# Fitting a minibinder to the PH domain of A-kinase anchor protein 13

On the PH domain of human A-kinase anchor protein 13, a few β-strands and their adjoining loops form a surface of mixed nonpolar and charged side chains. An 87-residue minibinder covers it with helices 1, 3 and 4.

Target sequence: KLVRDGSVFLKNAAGRLKEVQAVLLTDILVFLQEKDQKYIFASLDQKSTVISLKKLIVREVAHEEKGLFLISMGMTDPEMVEVHASSKEERNSWIQIIQDTIN

Starting binder: SLTYLKMIRKMLKVVKEYTDDKELAQKLIDEIDELIEKYKNEGELSEKDEEKFDEIMYKLMDMMIDVFDGEKGEELMKELRELFANQ

Predicted starting complex, target first:
Amino acid sequence: KLVRDGSVFLKNAAGRLKEVQAVLLTDILVFLQEKDQKYIFASLDQKSTVISLKKLIVREVAHEEKGLFLISMGMTDPEMVEVHASSKEERNSWIQIIQDTIN
Amino acid sequence: SLTYLKMIRKMLKVVKEYTDDKELAQKLIDEIDELIEKYKNEGELSEKDEEKFDEIMYKLMDMMIDVFDGEKGEELMKELRELFANQ
């Protein structure tokens, strides 16, 4: 069930931002990218970015008011993903709705 | 997997340096070490052991959240970034 979608940026290991579409569902958060006029799962540092909401921690990035961290302690490998919104207000809104969906 | 268990152990060790509840952190480290040894010896965890692992993970999450809400939260976040970057 769709909760929210919107454009955000994923930060790769080199520090570069990649624009993606975030799609928040009731049980997962997925990031999509456009390729050949269709959406596919986004890839960051050669890893797909599909995140379970189970065992997920969401937090603000220090000293980057548009940034949030996702710390996934899911059933496979733990991972940490840095996401930037278009504004501090949008970042705060994303944190709130992700946290509300977890709860 | 053994890699996953070891990563949780590393996270516990990092969190122990920042939490006020160092006794709980150490207890969880001891428990994860027991699960790692069982996995090494048996190649898998029993259903009961997997339930114990889940409890450890939720307690680790609670500890991380408590530290993030306190004055050392930014230091913990930096250390975890470095931990994940070196994987």
């Amino acid at each position: 069930k769709l909760v929210r979608d919107g454009s955000v940026f994923l930060k790769n290991a080199a520090g570069r931002l990649k624009e993606v579409q975030a799609v928040l569902l009731t049980d997962i958060l997925v990031f999509l990218q456009e390729k050949d006029q269709k959406y596919i799962f986004a890839s960051l540092d050669q890893k797909s970015t599909v995140i379970s909401l189970k065992k997920l921690i969401v937090r603000e990035v220090a000293h980057e008011e548009k940034g949030l961290f996702l710390i996934s302690m899911g059933m496979t490998d733990p991972e940490m993903v840095e996401v930037h919104a278009s504004s501090k207000e949008e970042r705060n809104s994303w944190i709130q709705i992700i946290q509300d969906t977890i709860n | 997997s053994l890699t996953y268990l070891k990563m949780i152990r590393k996270m516990l060790k990092v969190v122990k340096e920042y939490t006020d509840d160092k006794e709980l952190a150490q207890k969880l480290i001891d428990e994860i070490d027991e699960l790692i040894e069982k996995y090494k010896n048996e190649g898998e965890l029993s259903e009961k052991d997997e339930e114990k692992f889940d409890e450890i993970m939720y307690k680790l999450m609670d500890m991380m959240i408590d530290v993030f809400d306190g004055e050392k939260g930014e230091e913990l976040m930096k250390e975890l970034r470095e931990l994940f970057a070196n994987q």

All structures and outcomes here come from computation, and none from measurement. Each mutant is made from, and compared with, the best design so far, which is initially the starting binder. Changes always refer to binder residues.

## Helix 3 and the target's strands

Binder M61, in helix 3, lies against target K55, L56, I57 and M73, while binder L80, in helix 4, grazes target I71 and M80. What does M61L/L80E do?

Prediction: Binding is expected to be much weaker, and the mutant cannot be placed reliably on the target. Branched leucine may fit poorly, or glutamate may bring charge too near nonpolar groups.

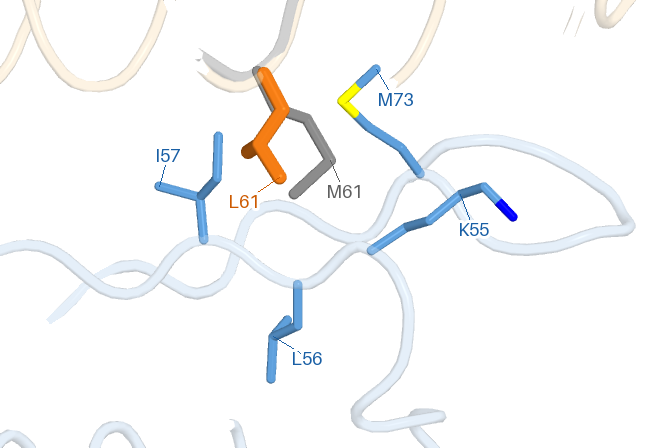
M61L, overlaid on the earlier pose, with the old side chain in gray, the new one in orange and target K55, L56, I57 and M73 in blue. Here and below, any dashes link polar atoms that lie close in one sampled model; a bond that most other predictions lack is treated as absent in the text.

The ring of binder F68, in helix 3, rests on target I57, R59 and I71. How does F68S fare?

Prediction: Predicted affinity falls sharply, with no dependable bound arrangement. Small, polar serine probably leaves this patch uncovered.

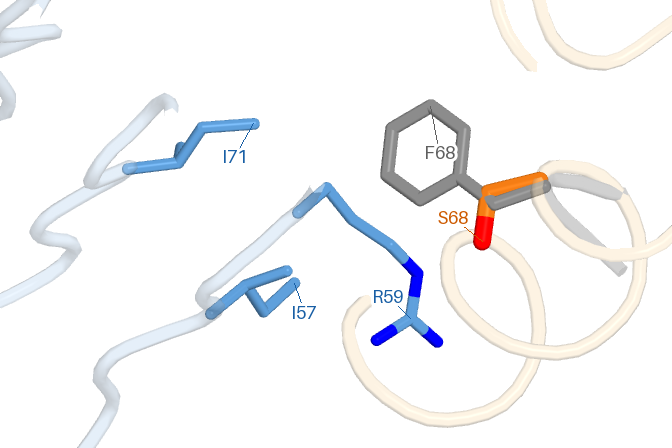
F68S, overlaid on the earlier pose, with target I57, R59 and I71.

In helix 1, binder Y4 hydrogen-bonds to the backbone of target M73 and touches target T76 and P78. What if it changes along with M61, the neighbor of target K55 to I57 and M73, in Y4V/M61W?

Prediction: The modelled interaction gets weaker, and the binder's placement is uncertain. Valine cannot make tyrosine's hydrogen bond and tryptophan may be too bulky, so either could be responsible.

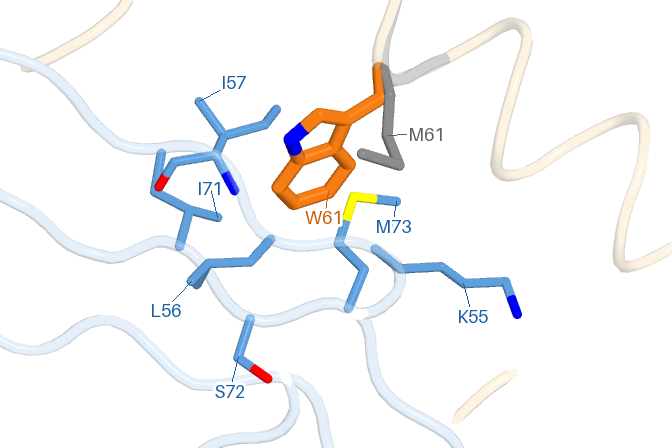
M61W, overlaid on the earlier pose, with target K55, L56, I57, I71, S72 and M73.

What happens when F68I puts a branched aliphatic side chain where the ring meets target I57, R59 and I71?

Prediction: Predicted affinity is about the same, and F68 stays. Of those partners, isoleucine keeps only R59. Set beside serine, it suggests that nonpolar bulk matters more here than aromaticity.

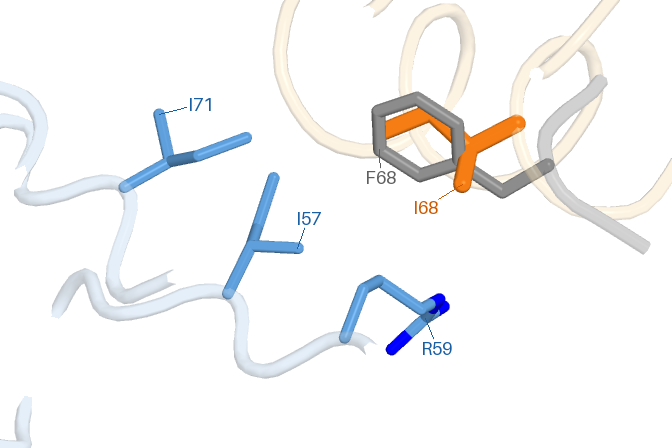
F68I with target I57, R59 and I71.

Binder Y58, also in helix 3, leans on target K55. What follows from Y58D?

Prediction: The change is expected to enhance affinity greatly, and this mutant becomes the best design so far. Aspartate forms a salt bridge with K55, probably suiting the positive lysine better than a neutral ring does. Elsewhere, binder I8 meets target M73, binder F68 reaches target F69 and binder E74 hydrogen-bonds to target H63, while binder M77 and R81 lose some contacts.

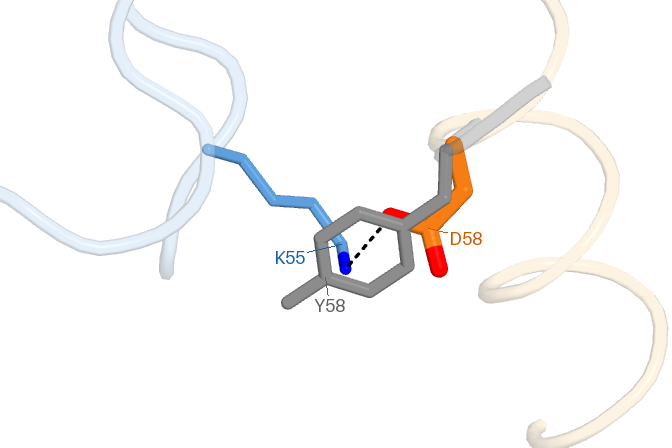
Y58D with target K55.

Binder D58 now pairs with target K55, next to where binder M61 covers target L56, I57 and M73. How does D58Y/M61Q compare?

Prediction: Predicted binding is far weaker. Tyrosine finds no lasting partner, and glutamine touches only target K55 and I57. Losing the salt bridge probably accounts for much of this, leaving glutamine's share unclear.

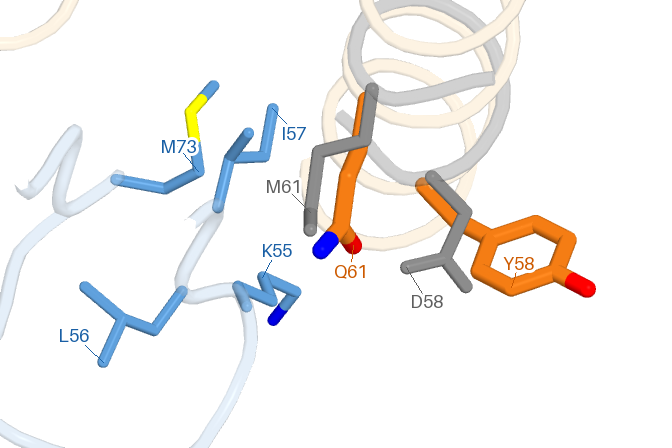
D58Y/M61Q with target K55, L56, I57 and M73.

## The flanking loops and the central patch

Binder Y4 hydrogen-bonds to the backbone of target M73 and G74, while binder F68 covers target I57, R59, F69 and I71. What is the effect of Y4F/F68K?

Prediction: The pair is predicted to weaken binding greatly, and the binder shifts. Phenylalanine sits against target I71, S72, M73 and P78 but lacks the hydrogen-bonding hydroxyl. Lysine holds no steady contact, plausibly because its charge is unwelcome on a nonpolar patch beside target R59.

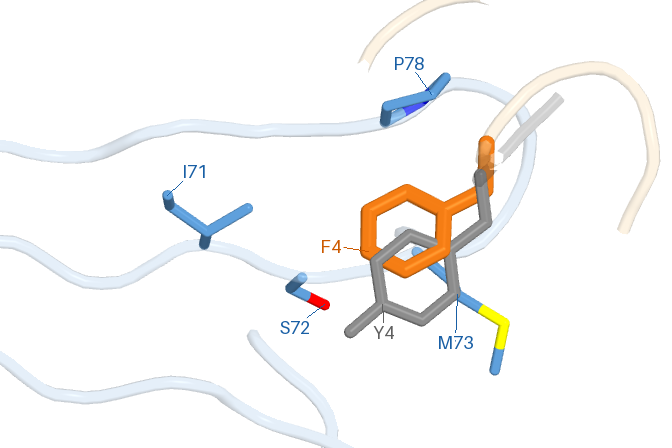
Y4F, with the old binder overlaid on the new pose, beside target I71, S72, M73 and P78.

In helix 4, binder E74 touches target A62 and hydrogen-bonds to target H63. What does shortening it by one carbon, in E74D, do?

Prediction: Predicted affinity falls. Aspartate still touches A62 but loses the bond to H63, so reach seems to matter, at least in this setting.

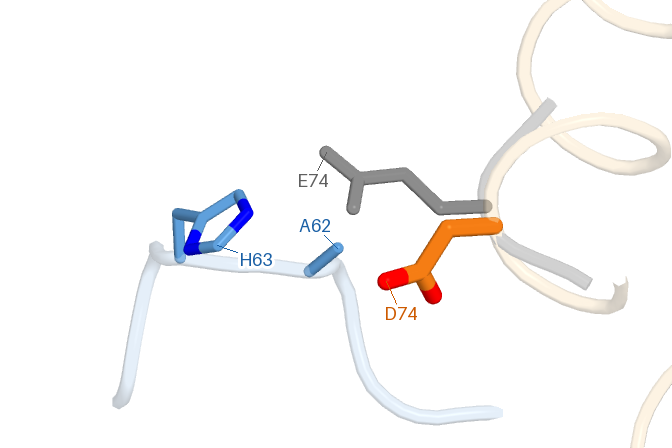
E74D with target A62 and H63.

D58F/F68V replaces both the binder's aspartate at target K55 and its ring over target I57, R59, F69 and I71. How does the interface respond?

Prediction: The modelled interaction gets much weaker. Phenylalanine touches K55 without pairing with its charge, and valine reaches only R59. The missing salt bridge and the smaller side chain may both contribute.

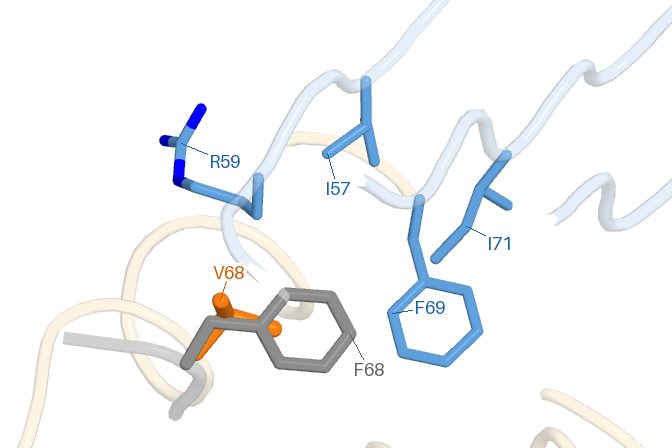
F68V with target I57, R59, F69 and I71.

Binder L60, in helix 3, contacts target M73, and binder L80 lies just within reach of target I71 and M80. What about L60K/L80F?

Prediction: This mutant is expected to reduce affinity greatly. Phenylalanine settles against I71, but lysine only brushes M73, which also loses binder I8. A charge near that methionine is a plausible cause, though it is not tested alone.

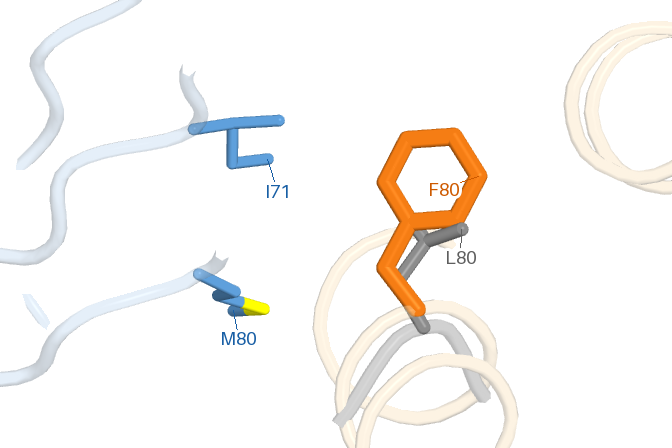
L80F with target I71 and M80.

Binder S1, at the chain's tip, skims target D77, and binder I8, in helix 1, rests on target M73 and P78. Where does S1T/I8V lead?

Prediction: Predicted binding is weaker. Threonine stays as peripheral as serine, valine scarcely reaches M73 or P78, and binder M64 loses M73 too. Looser packing around the shorter valine is the likelier explanation.

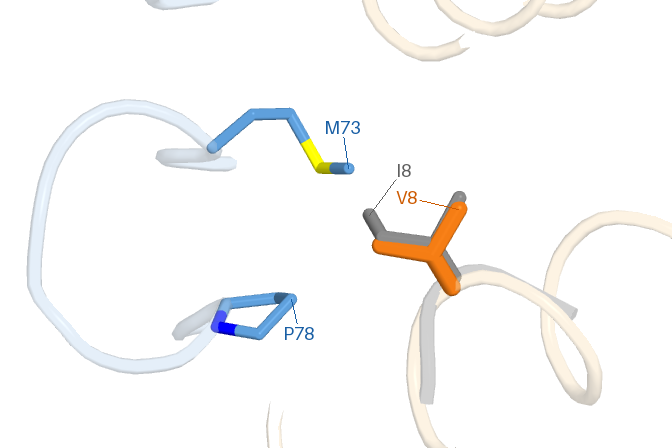
I8V with target M73 and P78.

Binder M7, in helix 1, touches target P78, while binder D69, in helix 3, forms a salt bridge with target R59. How does M7L/D69E fare?

Prediction: Predicted affinity falls steeply. Leucine keeps P78, but glutamate hardly meets R59, and the hydrogen bond from binder E74 to target H63 disappears. The salt bridge may need aspartate's geometry, although leucine could share the blame.

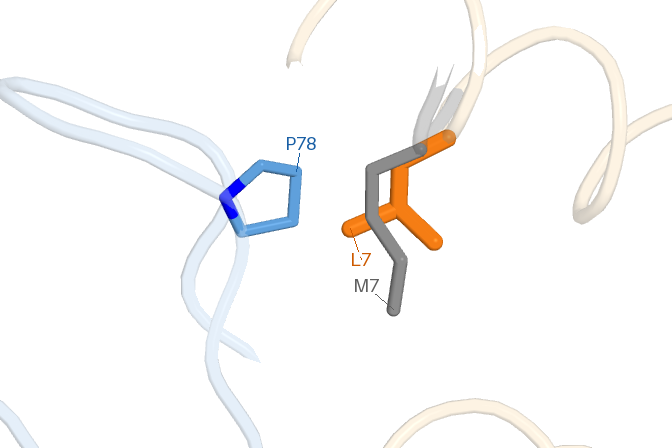
M7L with target P78.

Binder M64, in helix 3, spans target I57 and M73, and binder D58 pairs with target K55. What comes of D58Y/M64L?

Prediction: Modelled binding is much weaker. Tyrosine touches K55 with no salt bridge, and leucine keeps I57 but not M73. The lost charge pair could suffice to explain this, so little can be concluded about leucine.

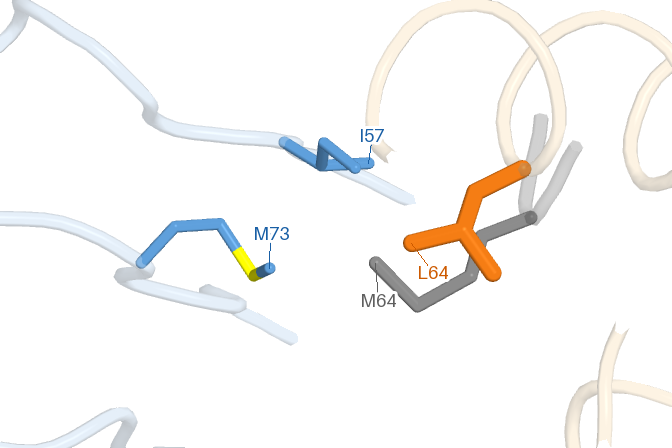
M64L with target I57 and M73.

Binder Y4 bonds to the backbone of target M73 and G74 and lies along target T76 to P78. Binder E79, in helix 4, has no regular partner on the target. What does Y4Q/E79A do?

Prediction: Predicted binding is stronger, and both changes join D58 in the best design so far. Glutamine rests on target T76 and hydrogen-bonds to its backbone, while its own backbone bonds to target D77. A slim polar side chain may suit this loop. Alanine makes no steady contact, but could help by stabilizing its helix.

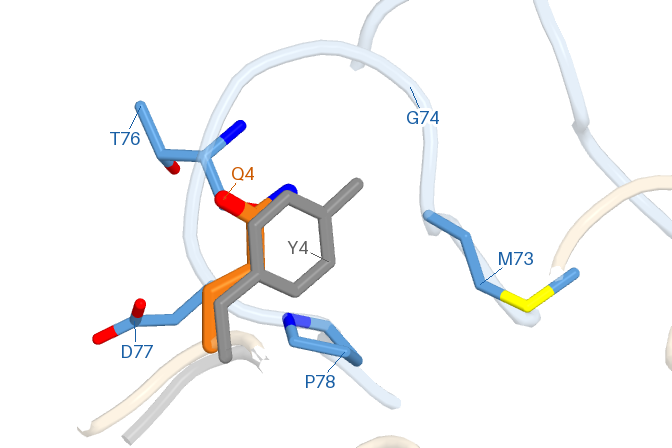
Y4Q with target M73, G74, T76, D77 and P78.

## Along helices 3 and 4

Binder E74 still engages target A62 and H63, and binder L80 still grazes target I71 and M80. What is the result of E74D/L80F?

Prediction: Predicted affinity is essentially unchanged, and neither change is kept. Aspartate again loses the H63 bond, while phenylalanine gains firmer contact with I71. That packing may offset the loss, though the parent design also differs from the one used for E74D alone.

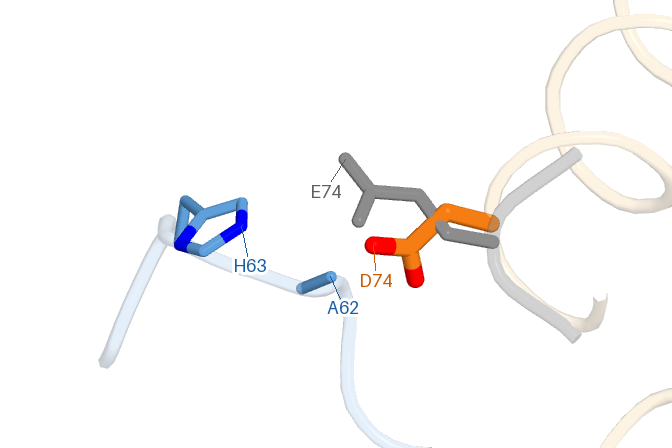
E74D with target A62 and H63.

Binder M61 contacts target K55, L56, I57 and M73, and binder I65, one turn along, touches target I57. How does M61L/I65Y compare?

Prediction: The pair is predicted to weaken binding sharply. Leucine loses L56, while tyrosine hydrogen-bonds to that residue's backbone and keeps I57. These contacts do not readily explain so large a drop, though a poor leucine fit would agree with M61L/L80E.

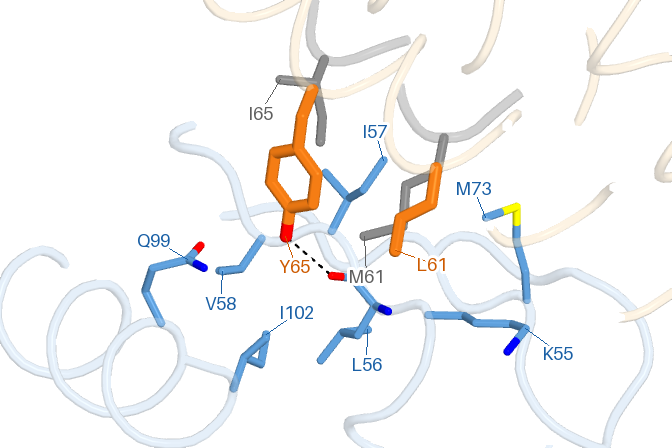
M61L/I65Y with nearby target residues, including K55, L56, I57 and M73.

Binder M57, in helix 3, touches target K55, and binder M77, in helix 4, lies against target V61, F69 and M80. What happens with M57E/M77E?

Prediction: Predicted affinity rises, and both changes are kept. Binder E57 forms a salt bridge with target K55, touches M73 and hydrogen-bonds to the backbone of G74. Binder E77 lies against target V61, A62 and F69 and bonds to the backbone of A62. These polar links seem to outweigh some lost packing on target M73 and I57, but neither glutamate is tested separately.

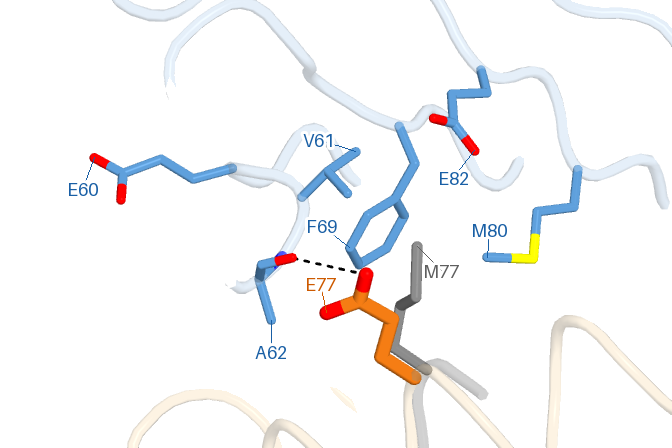
M77E with target E60, V61, A62, F69, M80 and E82.

## The whole interface

The best design overall carries Y4Q/M57E/Y58D/M77E/E79A, and its predicted binding is far stronger than that of the start, with a confidently modelled interface.

Final sequence: SLTQLKMIRKMLKVVKEYTDDKELAQKLIDEIDELIEKYKNEGELSEKDEEKFDEIEDKLMDMMIDVFDGEKGEELEKALRELFANQ

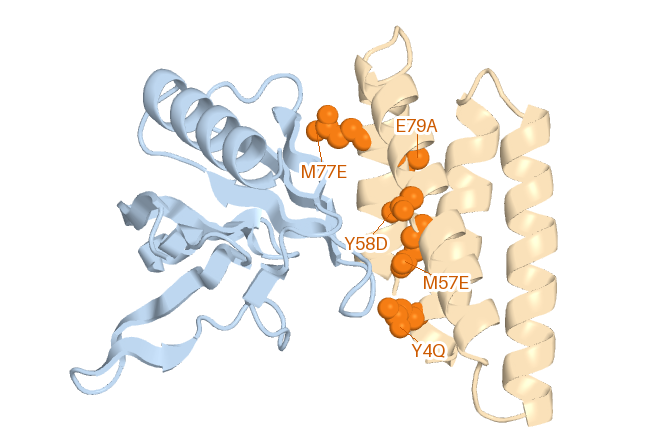
The final complex, with the target in pale blue, the binder in pale orange and side chains that differ from the start as orange spheres.

The predictions favor a nonpolar center, with binder M61, M64, I65 and F68 covering the patch around target I57, I71 and M73. Position 68 appears to need a large hydrophobic side chain, with isoleucine a workable substitute for phenylalanine. Methionine is the safest choice at 61, although its replacements all come with other changes.

Around that center, they favor acidic side chains: binder D54, E57 and D58 at target K55, binder D69 at target R59, and binder E74 and E77 at target A62 and H63. The evidence is clearest for D58. Along the target loop from G74 to P78, the favored design uses Q4 for hydrogen bonds to the backbone, with nonpolar M7, I8, M11 and F84 around the proline.

The predictions argue against a small polar residue at 68, an aromatic ring in place of D58, and shortening E74 on its own. Less directly, paired changes warn against lysine at 60 or 68, a shorter side chain at 8 and a longer acid at 69.